The target is the mRNA interferase EndoA from Planctomycetota.

Target sequence: MRSNLVIVDFRSTIPSAGVRPALVVQNNRDNTRMSNTIVVQVTTTIRRSIENTQLLIDQQHPDWKQSGLRRPSVINCSNIYTIRQQHIAKVIGSLSATTMEQINHCLRTALEL

Starting minibinder: SLEEIRARIRYIERLQKQFAAKAEELGNIKGKAAREKRKFTFNEEVDVEELQDDLIDIPEEIAEFTQEIAQLTRELNN

In silico complex, binder last:
């Protein structure tokens, strides 16, 4: 469901890829009706500055504990993927509504909407 | 300016430290699983993947800063 942090198993579709965290951003009407969903990249690569299309979730972030993340991470809304829902190996946590409003701003920025 | 160059040198030094720490952590995870004669746990698989990505990405970022330093140095000499 939208706002879930998930581990996606890419091993069956991308030969060199493994299991990776991602954030579900597809609307829940489509999440319950379609075989696919839309996720954005979660990465532990933290650049010297966070872009306007990115959001840092570290140990000081209010959502840190509920996120299920085990390492400080950046939600990179410029890297958007359509995946099959069957390739979601695990739901590890979620982001709050307040944080999802920040994600909405990051997505609008990335797509110039 | 010299200040901009010095800032980038300091950031490269931080990245080099991060690289060494992440390489050590990756080695520790692999070594522990090997000593215990077992596969990675689910969490270890995620950690290994994230560490491997970082170890690829950090050298790329260092190269970007190195190019910026070279350009800033040329601008100083004008």
């Amino acid at each position: 469901m939208r706002s879930n942090l998930v581990i996606v198993d890419f091993r069956s579709t991308i030969p060199s890829a493994g299991v990776r965290p991602a954030l579900v951003v597809q609307n829940n009407r489509d999440n319950t009706r379609m075989s696919n969903t839309i996720v954005v990249q979660v990465t532990t690569t933290i650049r010297r500055s966070i872009e306007n299309t990115q959001l840092l979730i570290d140990q000081q972030h209010p959502d840190w504990k509920q996120s299920g993340l085990r390492r400080p991470s950046v939600i990179n809304c410029s890297n958007i993927y359509t995946i099959r829902q069957q390739h979601i190996a695990k739901v590890i946590g979620s982001l709050s509504a307040t944080t999802m409003e920040q994600i909405n701003h990051c997505l609008r920025t990335a797509l110039e909407l | 300016s010299l200040e901009e160059i010095r800032a980038r040198i300091r950031y490269i030094e931080r990245l080099q430290k991060q690289f060494a720490a992440k390489a050590e952590e990756l080695g520790n995870i692999k070594g522990k699983a090997a000593r215990e004669k077992r596969k990675f746990t689910f969490n270890e698989e995620v950690d290994v993947e994230e560490l491997q990505d970082d170890l690829i990405d950090i050298p790329e970022e260092i190269a970007e800063f190195t190019q910026e330093i070279a350009q800033l140095t040329r601008e100083l000499n004008n």

All the structures and effects on binding described here came from a structure prediction model, and none was measured in a laboratory.

## Design 1: F42L

The F42L edit was predicted to improve binding by a large margin, and this variant became the working design. In the binder's second helix, Phe42 had rested against Ile7, Ala89 and Lys90 on the target's strands, and leucine touched the same residues. Elsewhere, binder Glu50 lost its packing against target Pro21 and settled against Arg71, while binder Tyr11 and Glu49 stopped packing against target Arg48 and Arg20, respectively. The contacts alone did not explain so large a gain. Possibly the smaller, more flexible leucine fitted this patch better than a rigid aromatic ring.

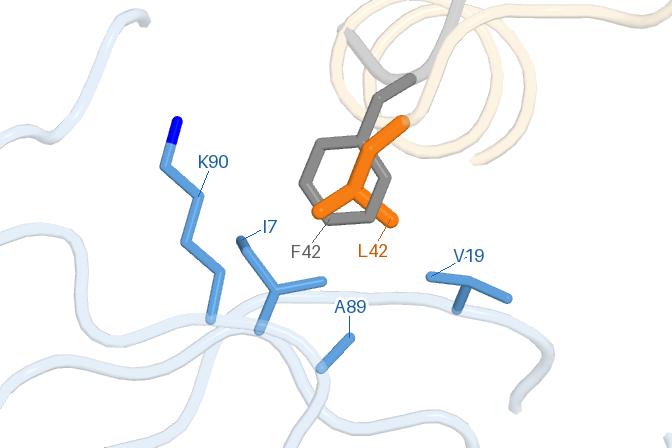
F42L beside target Ile7, Val19, Ala89 and Lys90, with the old side chain in gray, the new one in orange and target residues in blue. In every panel, a dashed line is a polar contact in that particular model; the text follows the consensus of the predictions, so the two can differ.

## Design 2: E60Q

Computed binding stayed about level with E60Q. Glu60, in the binder's second helix, had only grazed target Arg47, and glutamine made no lasting contact with the target. A charge so loosely engaged probably had little to contribute, even near an arginine. The working design kept Glu60.

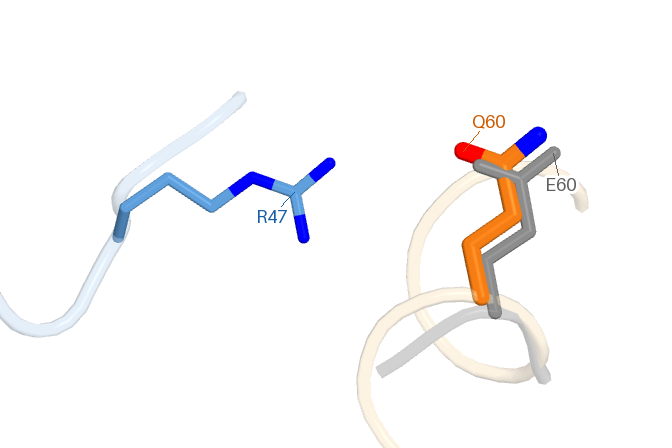
E60Q shown with target Arg47.

## Design 3: L42V

With L42V, predicted affinity was lower than for the working design, so leucine stayed. Binder Leu42 had spanned target Ile7, Ala89 and Lys90, whereas valine reached only Ile7. Valine is one carbon shorter and branches right next to the backbone, which likely left it unable to cover the rest of the patch despite being hydrophobic.

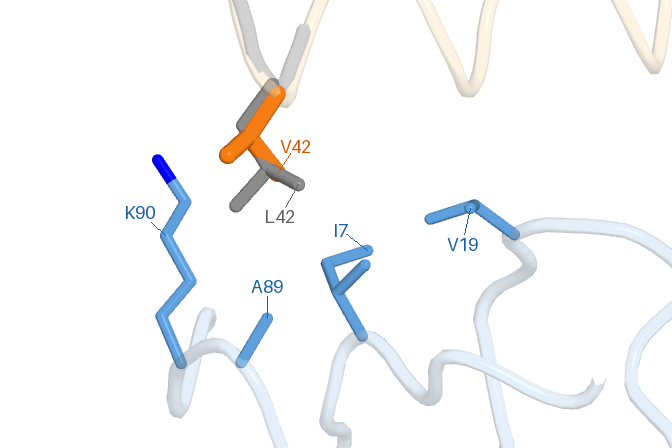
L42V shown with target Ile7, Val19, Ala89 and Lys90.

## Design 4: L51D

The calculation had no real preference for or against L51D, and the edit was not kept. Leu51 in the binder's second helix had lain against target Arg71, and aspartate formed a salt bridge with that residue instead. Binder Glu45 also gained packing against target Val19, while binder Asp54 lost its hydrogen bond to target Thr44. Arginine offers both a hydrocarbon stem and a charged tip, so it can partner either kind of side chain. Here the gains and losses appeared to cancel.

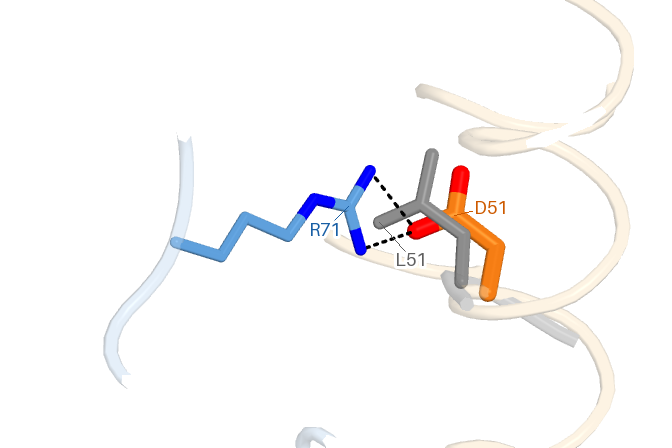
L51D next to target Arg71.

## Design 5: E68D

E68D left predicted affinity essentially unchanged. Glu68, far along the binder's second helix, had formed a salt bridge with target Arg48, and the shorter aspartate held no consistent contact. That bridge seemed to be worth little, as is often true of ion pairs that must compete with water. Glu68 remained in the working design.

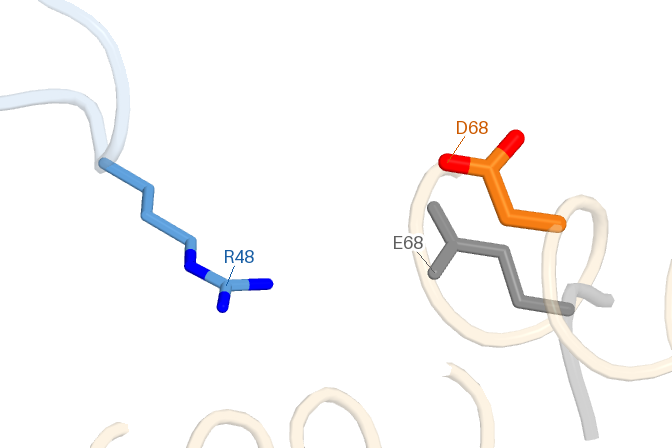
E68D shown with target Arg48.

## Design 6: D53N

Computed binding went down with D53N, and the edit was dropped. Asp53 in the binder's second helix had made a salt bridge to Arg20 on a target strand, but asparagine only brushed that arginine. The two side chains are nearly the same size, so the missing negative charge was the likeliest cause. Unlike the bridge from binder Glu68, this one appeared to matter.

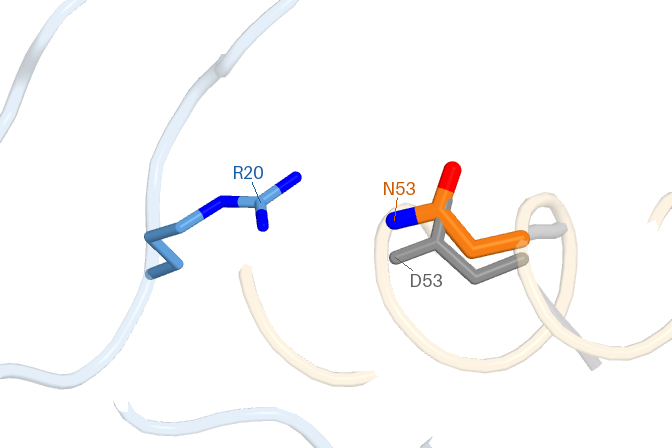
D53N beside target Arg20.

## Design 7: D54E

Predicted affinity increased with D54E, which joined F42L in the working design. Asp54, in the binder's second helix, had hydrogen-bonded to Thr44 in a target loop. Glutamate kept that bond and also packed against the threonine, plausibly because of its extra methylene group.

Other contacts shifted too. Binder Asp47 gained packing against target Arg71, binder Asp57 exchanged a hydrogen bond to target Thr45 for a salt bridge to Arg47, and binder Lys22 no longer sat close to the like charge of target Arg71. The benefit may have come partly from these adjustments.

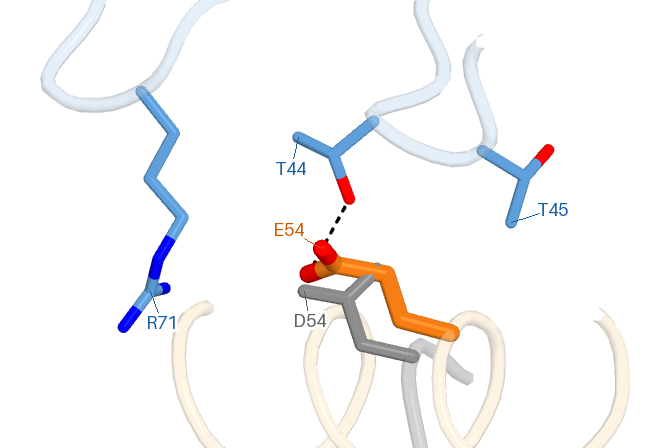
D54E among target Thr44, Thr45 and Arg71.

## Design 8: D47N

D47N was disfavored by the calculation. From the binder's second helix, Asp47 had formed salt bridges with the target's loop residues Arg70 and Arg71 and had packed against the latter. Asparagine made only marginal contact with either, and binder Lys22 was again close to the positive charge of target Arg71. Adjacent arginines make a natural site for a carboxylate, and a neutral amide of similar shape was apparently no substitute. The working design retained Asp47.

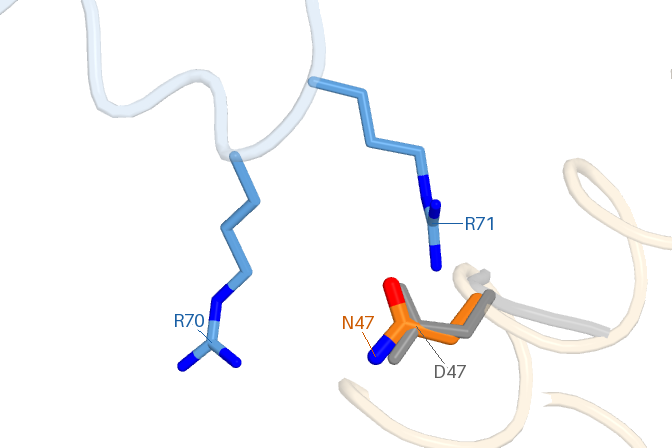
D47N shown with target Arg70 and Arg71.

## Design 9: F65L

Computed binding went up with F65L, and it was carried forward alongside F42L and D54E. Phe65 in the binder's second helix had leaned on target Arg48, and leucine did the same. The new contact was far away, a backbone hydrogen bond between binder Asn43 and target Arg70. Nothing in the local contacts accounted for the gain, although a less bulky side chain may have let the helix settle better along its length.

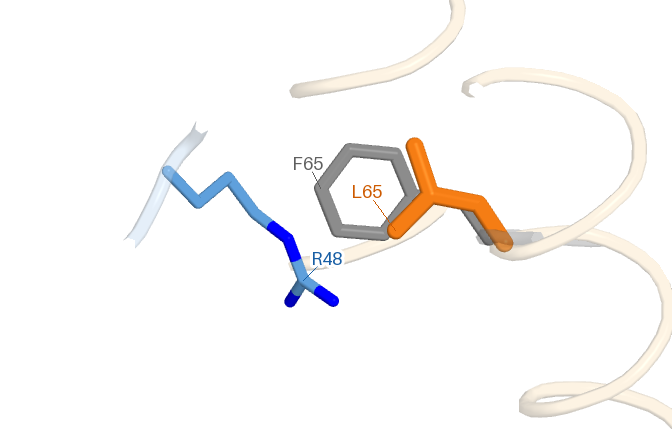
F65L next to target Arg48.

## Design 10: E61D

The E61D edit was predicted to impair binding and was not adopted. Glu61 in the binder's second helix had both packed against target Arg47 and formed a salt bridge with it. Aspartate preserved only the bridge. Binder Asp57 and Glu64 also lost their own bridges to that arginine, with Asp57 hydrogen-bonding to target Thr45 instead. The length of glutamate seemed to help hold target Arg47 where the neighboring acids could share it.

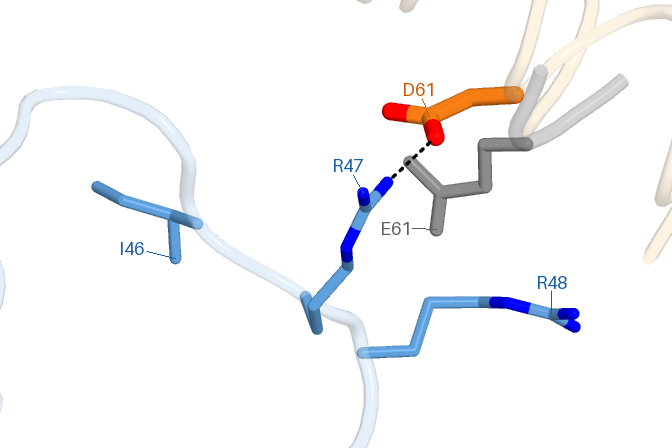
E61D shown with target Ile46, Arg47 and Arg48.

## Design 11: E49R

Predicted affinity was about the same after E49R, so the working design kept glutamate. Glu49 in the binder's second helix had been paired with target Arg20 in a salt bridge. The new arginine placed a like charge near Arg20, but it also hydrogen-bonded to the backbone of target Ser16 and lay against Ala17. Binder Glu45 gained packing against target Val19 as well. These new contacts may have offset the cost of reversing the charge.

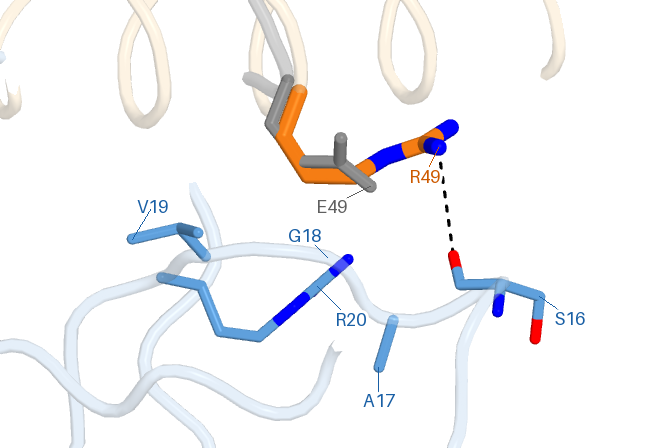
E49R alongside target Ser16, Ala17, Gly18, Val19 and Arg20.

## Design 12: E50F

Predicted affinity decreased with E50F. Glu50 in the binder's second helix had packed against target Thr44 and formed a salt bridge with Arg71. Phenylalanine spread across target Pro21, Thr43 and Thr44 but could not replace the ion pair. Binder Leu42 also lost touch with target Ala89, and binder Asp57 traded its bridge to target Arg47 for a hydrogen bond to Thr45. The broader packing evidently did not repay the lost charge and the disturbance elsewhere, and Glu50 stayed.

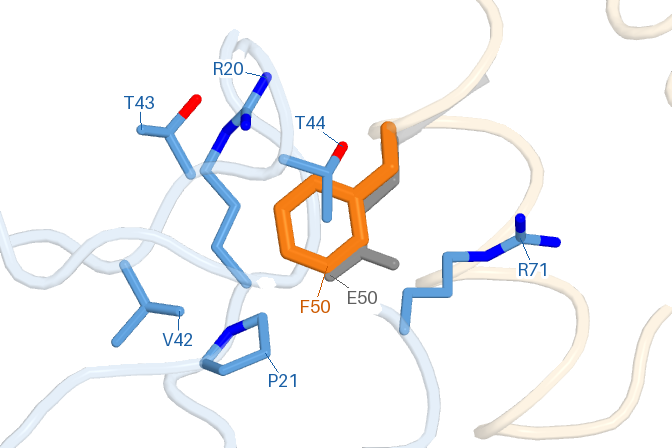
E50F among target Arg20, Pro21, Val42, Thr43, Thr44 and Arg71.

## Design 13: D57A

D57A made no appreciable difference to computed binding and was not carried forward. Asp57 in the binder's second helix had rested on target Thr45 and bridged to Arg47, and alanine kept only the threonine contact. Binder Glu61 and Glu64 probably supplied enough negative charge around that arginine. This also suggested that losing the Asp57 bridge was not, by itself, the problem with E61D or E50F.

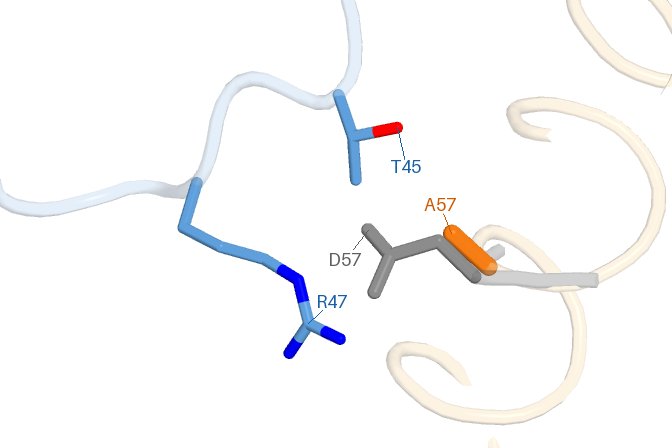
D57A shown with target Thr45 and Arg47.

## Design 14: D47E

The calculation disfavored D47E, leaving the working design as it was. In that design, binder Asp47 formed a salt bridge with target Arg70. Glutamate lost the bridge and merely skimmed target Arg71, and the backbone hydrogen bond between binder Asn43 and target Arg70 disappeared. Taken with D47N, this implied that the position needed both a negative charge and a short side chain, since neither property had sufficed alone.

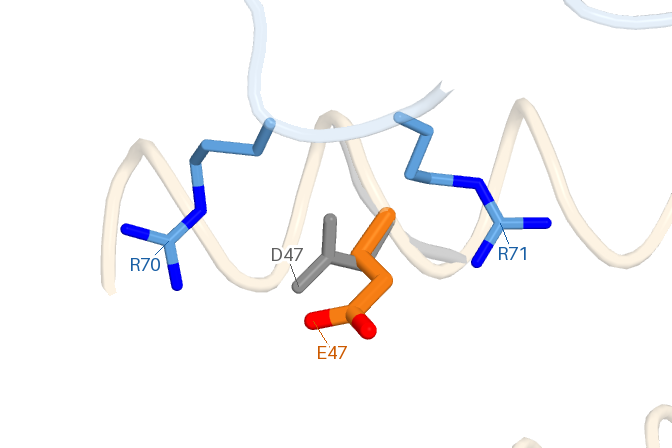
D47E beside target Arg70 and Arg71.

## Design 15: K22E

With K22E, computed binding went down, and the edit was set aside. Lys22 in the binder's first helix had no persistent target contact in the working design, whereas glutamate formed a salt bridge with target Arg71. On the second helix, however, binder Asp57 and Glu64 lost their bridges to target Arg47, and binder Glu61 lost its packing against it. Asp57 picked up a hydrogen bond to target Thr45. One reading is that the new attraction shifted the binder at the expense of a more valuable group of contacts.

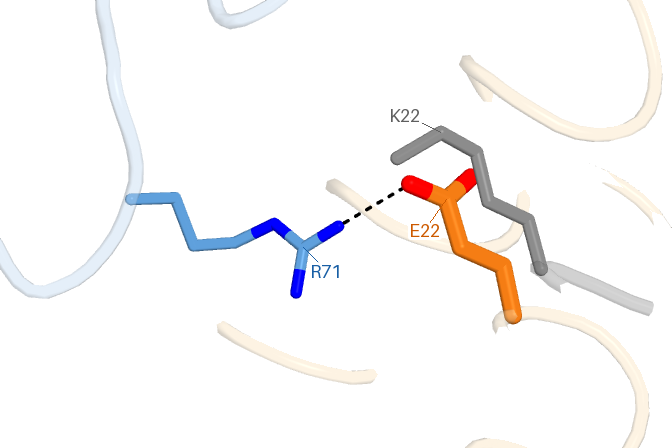
K22E shown with target Arg71.

## Design 16: L42I

L42I gave a lower predicted affinity than the working design, which therefore kept Leu42. Like valine, isoleucine touched target Ile7 but lost Ala89 and Lys90. Isoleucine and leucine have the same atoms, so the comparison pointed to shape. Branching next to the backbone probably directs bulk away from the far side of the patch, and it also tends to suit a helix less well.

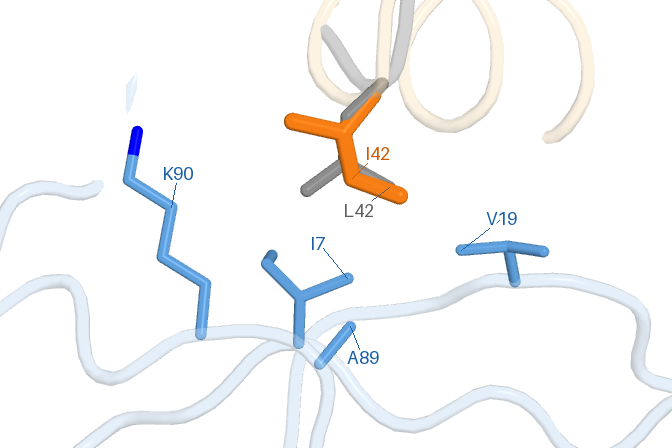
L42I shown with target Ile7, Val19, Ala89 and Lys90.

## The final design and the target's preferences

The best design overall carried F42L+D54E+F65L. Its predicted affinity was far higher than that of the starting minibinder, and its interface was modelled with confidence.

Final sequence: SLEEIRARIRYIERLQKQFAAKAEELGNIKGKAAREKRKFTLNEEVDVEELQDELIDIPEEIAELTQEIAQLTRELNN

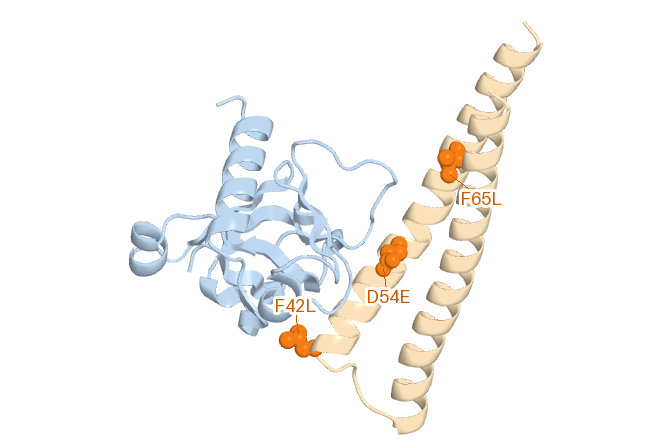
The whole final complex, with the target in pale blue, the binder in pale orange and the side chains changed by F42L+D54E+F65L as orange spheres.

The predictions favored a binder that laid an acidic helix along the target's arginine-rich surface, with leucine at binder positions 42 and 65. At position 42, facing target Ile7, Ala89 and Lys90, leucine was strongly preferred to phenylalanine and also came out ahead of valine and isoleucine. At position 65, against target Arg48, it was again preferred to phenylalanine.

Between those leucines, the calculation favored particular acids on the binder: Asp47 for target Arg70, Glu50 for target Thr44 and Arg71, Asp53 for target Arg20, Glu54 for target Thr44, and Glu61 for target Arg47. Length mattered along with charge, with aspartate preferred at 47 and glutamate at 54 and 61. Binder positions 49, 51, 57, 60 and 68 each tolerated the one substitution tried there.

The changes to avoid, according to the predictions, were aromatic or beta-branched residues at binder position 42, neutral amides at 47 or 53, phenylalanine at 50, and lengthening the acid at 47 or shortening it at 61. An extra salt bridge to target Arg71 brought no computed gain from position 51 and came with a loss from position 22, so a new ion pair was best judged together with what happened across the rest of the interface.